# Designing a nanobody against an HPt domain-containing protein

The target is an HPt domain-containing protein from Mortierellaceae, possibly one domain of it: MAVELRDDSDNGSDLSRSGSPSPSSPTPSLSNTTSNDGEGIVDHSTFNQLLDLDMEDDDEFSRTLVHNYFEQAQRAFGDMDAAMSASDLLGLSRLGHFLKGSSAQLGLLKVKASCEKLQYYGQGMDAAGQHSSISNEEAENQIRILLIQMRREYDEAETYLKVLYGEQQLEQ

The starting nanobody, numbered sequentially like the target: EVQLVESGGGLVQAGGSLRLSCAASGSISSKSFMGWYRQAPGKQRVVVASIVDETQVFYSNSVKGRFTISRDNAKNTVYLQMNSLKPEDTAVYYCWLYIIGEPLYWGQGTQVTVSS

Predicted starting complex, target first:
């Protein structure tokens, strides 16, 4: 199924500016924090909106949504590797667009920002979304470096979120 | 892009039943989840029921056994069957829609009033 959306996704993904539907407070149910209580890794006001969808004293719904994100992100990274091997720049742009939106939903600011750059590089633009006359080869080199950074940012976020849900313990 | 329209609210006597519907207008092209929350006058909102798929449904303790959430994927419509209604169920009921890769969507709400 081809994605018919092309370039107006930036307008639909700006959750950080739009409505704040409910009051929320972080629940420090898990003690282990990474540096700065996850600041810079996860936007807490955004992520707390997801936690607000949980039932009282039950994190299973938000945990399910976060794990669906992990699965989609890992598949997206695999697809990005395949698109790099095929020199499929437009496919890389489409993958960046998709992962940008889902990362924004969880408040993963670094991953979102890197996905936006991937979206632009795949369209032959610079990191700011301006048209550039760089060659496809130059774009691929920039994307290769970006994917390494994006993987590190994702791994940092995945670790933080798993600690938040206490998933260092084996489930039995 | 996607708009949620709730319906089915109204006034009912205690012990009665209502069926709420929430239809999503537009195309849902990827995995999505739906649910309901309610807000009584002067109270904080609370989540009532959520559906991930036909086998993964979640209910608050206050409605377990009385409310049933279901979804018609062909119509992109979520339902909340509310049985054995109590005055404490009086609230504005809102649906929400979470689509992978898109912003969270909220409905405008439908009033449910349960008289004693």
């Amino acid at each position: 199924m081809a994605v018919e959306l092309r370039d107006d996704s930036d307008n639909g993904s700006d959750l950080s500016r739009s409505g704040s539907p409910s009051p929320s407070s972080p629940t420090p149910s898990l003690s282990n924090t990474t540096s700065n209580d996850g600041e810079g890794i996860v936007d807490h006001s955004t992520f707390n909106q997801l936690l607000d969808l949980d039932m009282e004293d039950d994190d299973e719904f938000s945990r399910t949504l976060v794990h669906n994100y992990f699965e989609q992100a890992q598949r997206a990274f695999g697809d990005m590797d395949a698109a790099m091997s095929a020199s499929d720049l437009l496919g890389l742009s489409r993958l960046g667009h998709f992962l940008k939106g889902s990362s924004a939903q969880l408040g993963l600011l670094k991953v979102k920002a890197s996905c936006e750059k991937l979206q632009y590089y795949g369209q032959g633009m610079d990191a700011a979304g301006q048209h550039s006359s760089i060659s496809n080869e130059e774009a691929e080199n920039q994307i290769r470096i970006l994917l390494i950074q994006m993987r590190r940012e994702y791994d940092e976020a995945e670790t933080y979120l798993k600690v938040l849900y206490g998933e260092q313990q084996l489930e039995q | 892009e996607v708009q949620l329209v709730e319906s089915g609210g109204g006034l009912v006597q205690a012990g009665g039943s209502l069926r709420l519907s929430c239809a999503a207008s537009g195309s849902i092209s990827s995995k999505s989840f739906m649910g309901w929350y309610r807000q009584a006058p002067g109270k904080q909102r609370v989540v009532v029921a959520s559906i991930v798929d036909e086998t993964q449904v979640f209910y608050s303790n206050s409605v377990k056994g009385r409310f049933t959430i279901s979804r018609d994927n062909a119509k992109n419509t979520v339902y909340l069957q509310m049985n054995s209604l109590k005055p404490e169920d009086t609230a504005v009921y809102y649906c929400w829609l979470y689509i992978i890769g898109e912003p969270l969507y909220w409905g405008q709400g439908t009033q449910v009033t349960v008289s004693s």

All structures and outcomes here are a structural model's predictions, plausible but never measured.

## Mutant 1

Relative to the parent, here the starting nanobody, changing phenylalanine 33 to threonine, valine 52 to phenylalanine and glutamate 102 to serine is predicted to weaken binding greatly. In the parent, Phe33 of CDR1 rests on target Leu65 and Asn68, Val52 of CDR2 on target Phe61 and Thr64, and Glu102 of CDR3 makes a backbone hydrogen bond to target Gln105. The mutant has no reliable pose. Threonine may cover too little of the helical surface, or the new ring may crowd it.

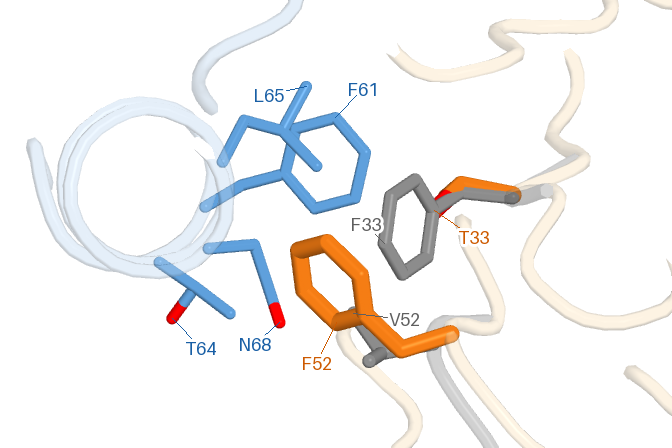
Binder Phe52 and Thr33 overlaid on the parent's pose near target Phe61, Thr64, Leu65 and Asn68, with old side chains gray, new ones orange and target residues blue. Throughout, dashed lines are the polar contacts of just the one model drawn; the description keeps to bonds found in a majority of the models.

## Mutant 2

The bottom line on phenylalanine 33 to leucine with tyrosine 98 to serine is much poorer predicted binding. Binder Tyr98, in CDR3, lies against target Leu50, Leu65 and Gln105, sharing Leu65 with binder Phe33. Removing both rings plausibly leaves that hydrophobic patch underfilled, although the mutant's placement is too uncertain to tell.

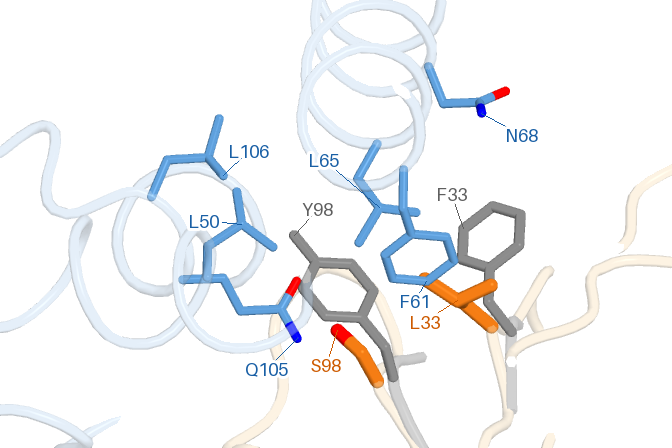
Binder Ser98 and Leu33 overlaid on the parent's pose near target Leu50, Leu65 and Asn68.

## Mutant 3

Where we change phenylalanine 58 to glycine, tryptophan 96 to leucine and leucine 104 to tryptophan, predicted affinity drops. The parent flanks target Phe61 with Phe58 of CDR2 and Trp96 of CDR3, while its Trp96 and Leu104 share target Leu53. No dependable pose emerges, but extra bulk at 104 seems unlikely to replace the lost packing around Phe61.

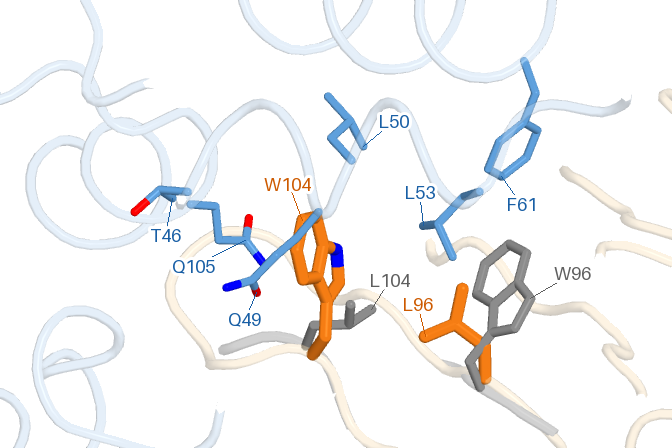
Binder Trp104 and Leu96 overlaid on the parent's pose near target Leu50, Leu53 and Phe61.

## Mutant 4

Next to the parent, the mutant with lysine 31 to threonine and glutamate 102 to threonine is expected to bind about equally well. Binder Lys31, in CDR1, only grazes target Asn68, and threonine makes no lasting contact. As the pose shifts, binder residue 102 gives up its backbone bond to target Gln105 and brushes Gln49. Neither charged side chain appears essential.

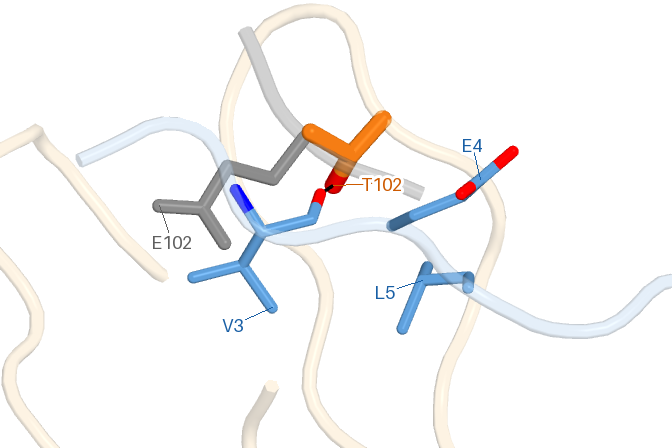
Binder Thr102 near target Val3, Glu4 and Leu5, with the parent overlaid on the new pose.

## Mutant 5

Relative to the parent, the mutant with glycine 101 to asparagine and leucine 104 to threonine is predicted to bind worse. Binder Gly101 skims target Phe98, Gly101 and Ser102, where a side chain may not fit. Threonine also offers target Leu53 less hydrophobic surface than leucine does. With the pose unresolved, either could be responsible.

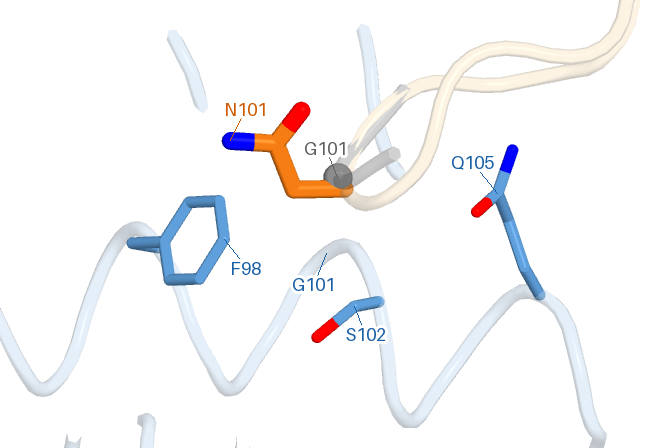
Binder Asn101 overlaid on the parent's pose near target Phe98, Gly101, Ser102 and Gln105.

## Mutant 6

For serine 50 to isoleucine with phenylalanine 58 to tyrosine, the bottom line is poorer predicted binding. Both CDR2 residues touch target Phe61 in the parent, and both grow. Crowding is a reasonable guess, but the model cannot place this mutant with confidence.

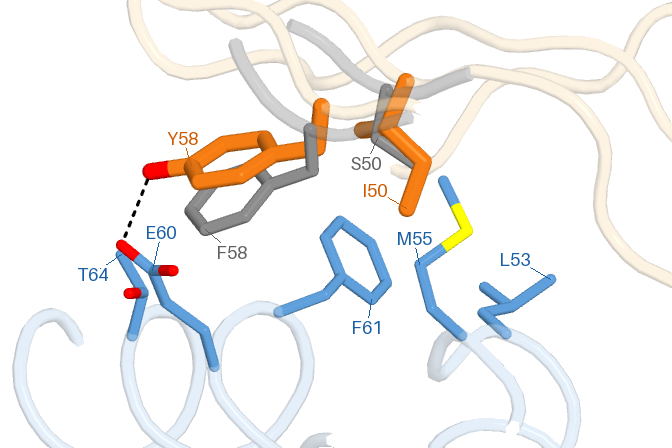
Binder Tyr58 and Ile50 near target Met55, Glu60 and Phe61.

## Mutant 7

With tryptophan 96 to phenylalanine, tyrosine 98 to phenylalanine and glycine 101 to asparagine, modelled affinity slips. The smaller ring at 96 may no longer span target Leu53 and Phe61, binder residue 98 loses its hydroxyl, and Asn101 may again lack room. No trustworthy pose distinguishes these possibilities.

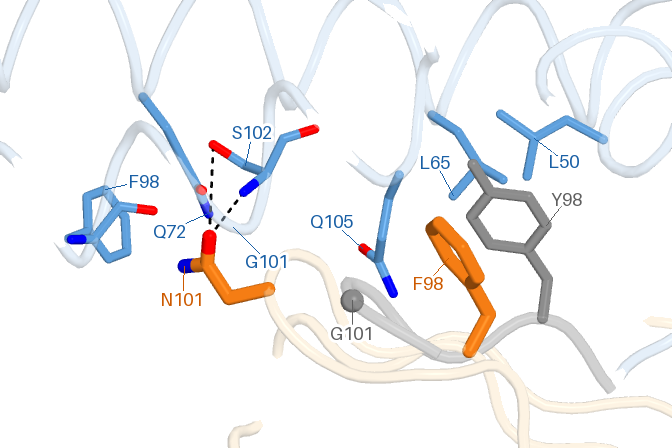
Binder Phe98 and Asn101 near target Leu50, Leu65, Phe98 and Gln105.

## Mutant 8

Next to the parent, the mutant with glutamine 56 to lysine and isoleucine 100 to leucine is predicted to bind better. In CDR2, Gln56 hardly reaches target Thr64, whereas the longer lysine packs against it and forms a hydrogen bond. In CDR3, residue 100 moves from target Phe98 to Asn68 and Gln72. The shifted pose also brings binder Phe33 onto target Thr64 and binder Phe58 onto target Met55. Both edits carry into the new parent, and their contributions cannot be separated.

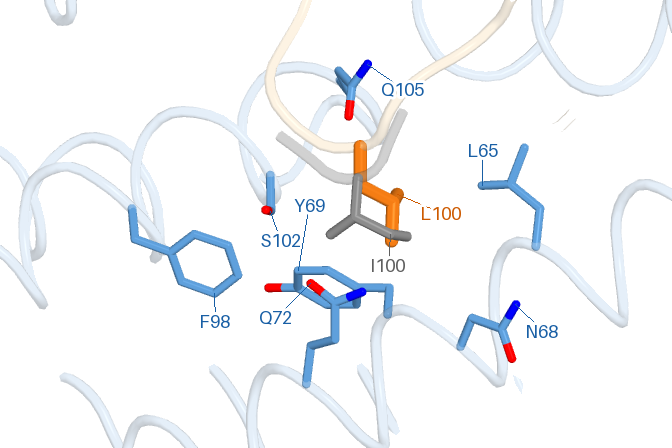
Binder Leu100 near target Asn68, Gln72 and Phe98.

## Mutant 9

Relative to the new parent, the mutant with serine 50 to isoleucine and phenylalanine 58 to serine is expected to bind far worse. Binder Phe58 covers target Met55, Glu60 and Phe61, a stretch that a small polar residue could hardly span. The pose is uncertain, and Ile50, shared with mutant 6, is also suspect.

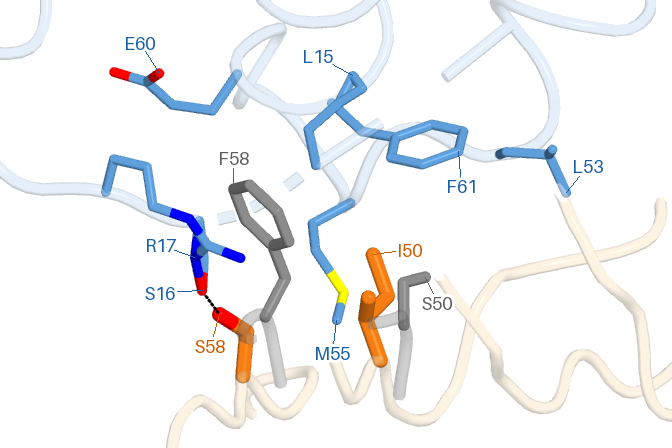
Binder Ser58 and Ile50 near target Met55, Glu60 and Phe61.

## Mutant 10

The bottom line on tyrosine 98 to leucine is improved predicted binding. The parent's tyrosine touches target Leu50 and Leu65 and hydrogen-bonds to Gln105; leucine keeps only Leu65. The pose adjusts, bringing binder Leu100 onto Leu65 too, while binder Val52 leaves target Phe61 and Thr64. The gain despite these losses suggests that a compact hydrophobic side chain seats the loop better. This mutant becomes the parent.

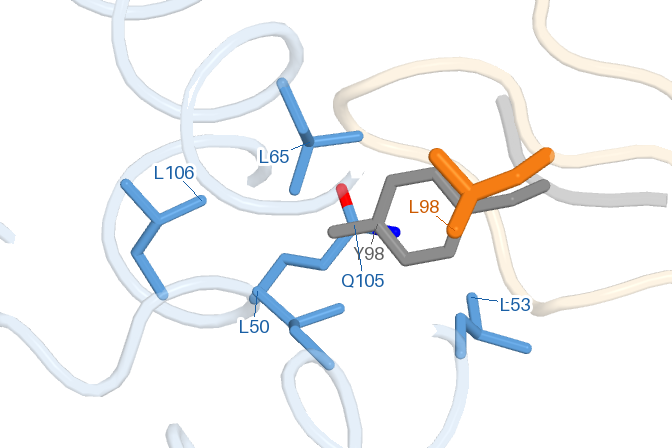
Binder Leu98 near target Leu50, Leu65 and Gln105.

## Mutant 11

Where serine 50 to lysine accompanies phenylalanine 58 to tyrosine, predicted affinity falls steeply. Binder Lys50 lies against target Met55 and Phe61, putting a charge beside nonpolar groups, and Tyr58 retains only Met55. In the altered pose, binder Phe33 leaves target Thr64 and Leu65, and Lys56 loses its hydrogen bond. A new salt bridge from framework Arg45 to target Asp52 apparently cannot compensate.

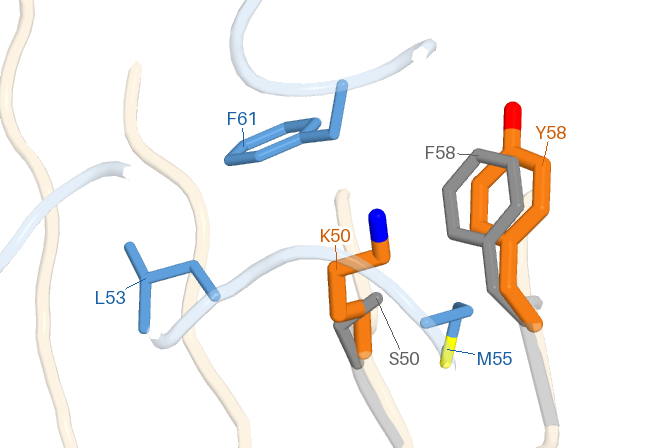
Binder Tyr58 and Lys50 near target Leu53, Met55 and Phe61, with the parent overlaid on the new pose.

## Mutant 12

Next to the parent, the mutant with aspartate 53 to serine, phenylalanine 58 to leucine and proline 103 to glycine is expected to bind better. Binder residue 53, in CDR2, has no stable contact either way. Leu58 keeps target Met55 and Glu60 but releases Phe61, and Gly103 brushes target Gln105. As the pose moves, binder Val52 regains target Phe61, and binder Lys56 trades its bond to Thr64 for packing on Glu60. The backbone bond to Gln105 passes from binder Glu102 to Ile99, perhaps helped by glycine's flexibility. No edit is isolated, and all three enter the parent.

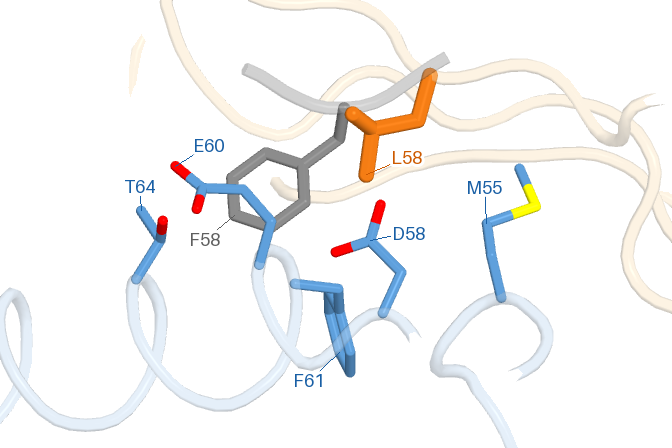
Binder Leu58 near target Met55, Glu60 and Phe61.

## Mutant 13

Relative to the parent, the mutant with tyrosine 59 to leucine, isoleucine 99 to arginine and glycine 101 to tyrosine is predicted to bind much worse. Binder residue 59 merely grazes target Met55 in both. The parent's Ile99 backbone bonds to target Gln105, and its Gly101 backbone to Ser102 and Gln105. These bonds disappear as the pose shifts and Tyr101 settles on target Gly101, suggesting that added bulk holds the loop off the helix.

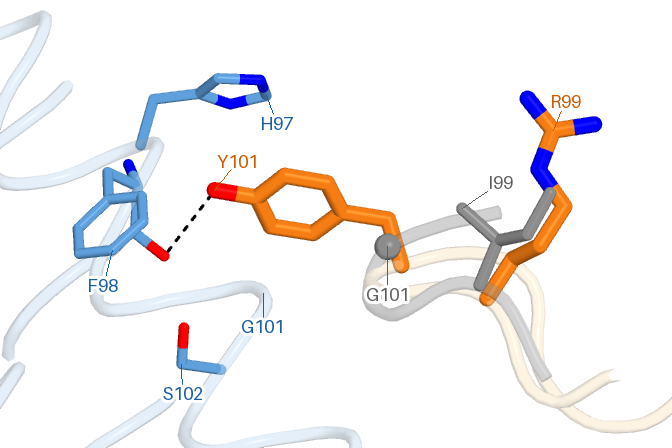
Binder Tyr101 and Arg99 near target Phe98, Gly101 and Ser102, with the parent overlaid on the new pose.

## Mutant 14

For leucine 58 to glycine, isoleucine 99 to leucine and glycine 101 to isoleucine, the bottom line is far poorer predicted binding. Binder Gly58 loses the packing on target Met55 and Glu60. Leu99 keeps its backbone bond, but Ile101 exchanges glycine's bonds for contact with target Phe98. Binder Leu100 leaves target Leu65, Asn68 and Tyr69, so both CDR2 and CDR3 seem to loosen.

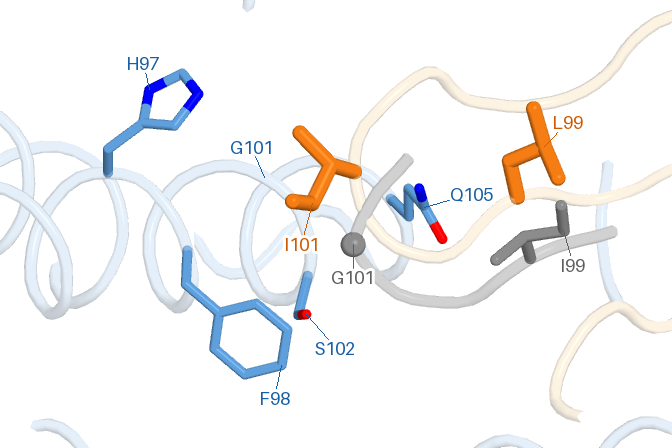
Binder Ile101 and Leu99 near target Phe98, Ser102 and Gln105.

## Mutant 15

With leucine 104 to tyrosine, modelled affinity is roughly preserved. The ring keeps target Leu53 and adds Leu15, while framework Trp106 reaches target Arg17. These extra partners lie in a serine-rich, probably flexible stretch, which may explain why they bring no clear gain. The parent keeps leucine.

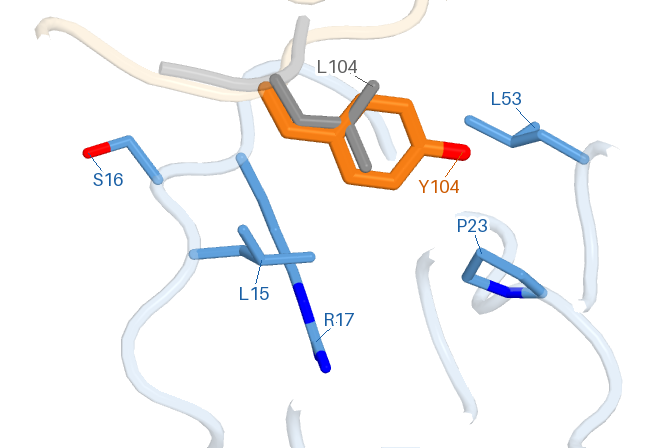
Binder Tyr104 near target Leu15, Arg17 and Leu53.

## Mutant 16

Next to the parent, the mutant with lysine 31 to methionine and leucine 98 to tyrosine is predicted to bind far worse. Binder residue 31 stays at the fringe, near target Asn68. Tyr98 adds target Leu50, Phe61 and Gln105 to Leu65, and the pose shifts. Broader contact does not explain the loss, but mutant 10 points to tyrosine as the likelier cause.

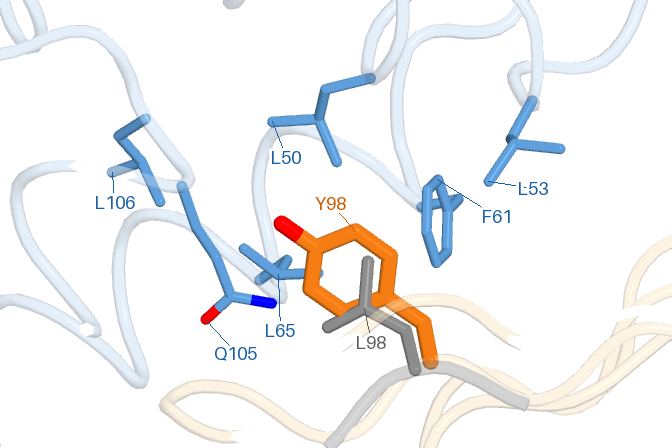
Binder Tyr98 near target Leu50, Phe61, Leu65 and Gln105.

## Mutant 17

Relative to the parent, the mutant with phenylalanine 33 to arginine and isoleucine 99 to valine is expected to bind worse. Binder Val99 retains the backbone bond. Arg33 keeps much of the ring's packing and hydrogen-bonds to target Thr64 and the Phe61 backbone, but loses Asn68. Binder Leu100 also leaves target Leu65 and Asn68. The new bonds may not repay the cost of burying a charge.

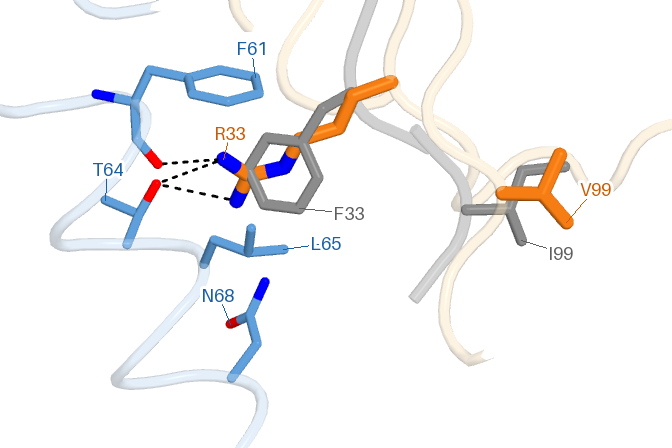
Binder Arg33 and Val99 near target Phe61, Thr64, Leu65 and Asn68.

## Mutant 18

The bottom line on isoleucine 99 to leucine, glycine 103 to glutamine and leucine 104 to methionine is poorer predicted binding. The edited residues keep their contacts with target Gln105 and Leu53, and the shifted pose even brings binder Leu98 and Glu102 to Gln105. The contacts do not account for this result.

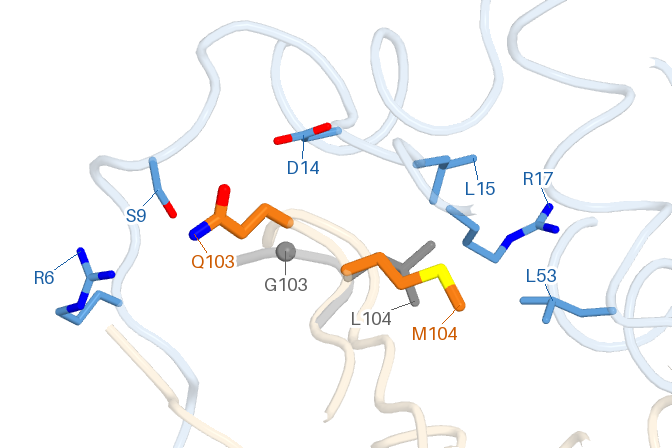
Binder Met104 and Gln103 near target Leu15, Arg17 and Leu53, with the parent overlaid on the new pose.

## What the predictions favor

The best design is mutant 12, predicted to bind far better than the start, with a confidently modelled interface. It carries Ser53, Lys56, Leu58, Leu98, Leu100 and Gly103.

Its sequence: EVQLVESGGGLVQAGGSLRLSCAASGSISSKSFMGWYRQAPGKQRVVVASIVSETKVLYSNSVKGRFTISRDNAKNTVYLQMNSLKPEDTAVYYCWLLILGEGLYWGQGTQVTVSS

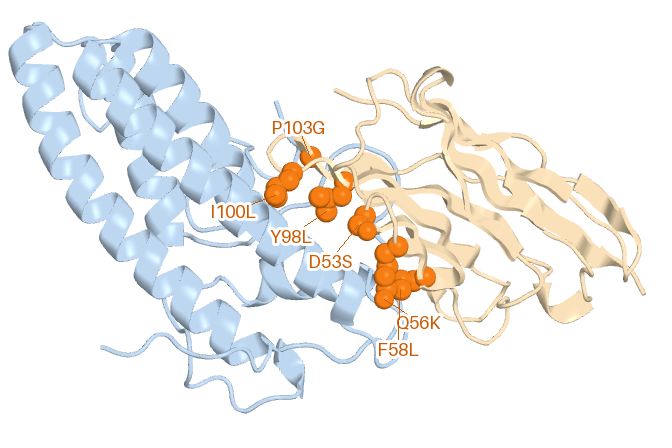
The final complex, with the target pale blue, the binder pale orange and side chains that differ from the start as orange spheres.

The predictions favor hydrophobic cover of target Leu53, Met55, Phe61 and Leu65. Binder Phe33 and Trp96 supply aromatic surface, supported by Val47, Val52 and Leu58, while Lys56 lies along target Glu60. In CDR3, leucine is preferred to tyrosine at 98, the only improvement traced to a single edit. Leu100 reaches along the target helix from Leu65 to Gln72, and either leucine or tyrosine at 104 covers target Leu53.

The main polar anchor runs from the backbone of binder Ile99 and Gly101 to target Gln105, with Gly101 also bonding to Ser102. That close approach appears to need glycine at binder position 101.

The predictions argue against enlarging binder Ser50 or Gly101, replacing Phe33 or Trp96, and putting glycine, serine or tyrosine at 58, although each of these was tried only alongside other edits. Extra contacts with the target's N-terminal stretch offer little expected gain.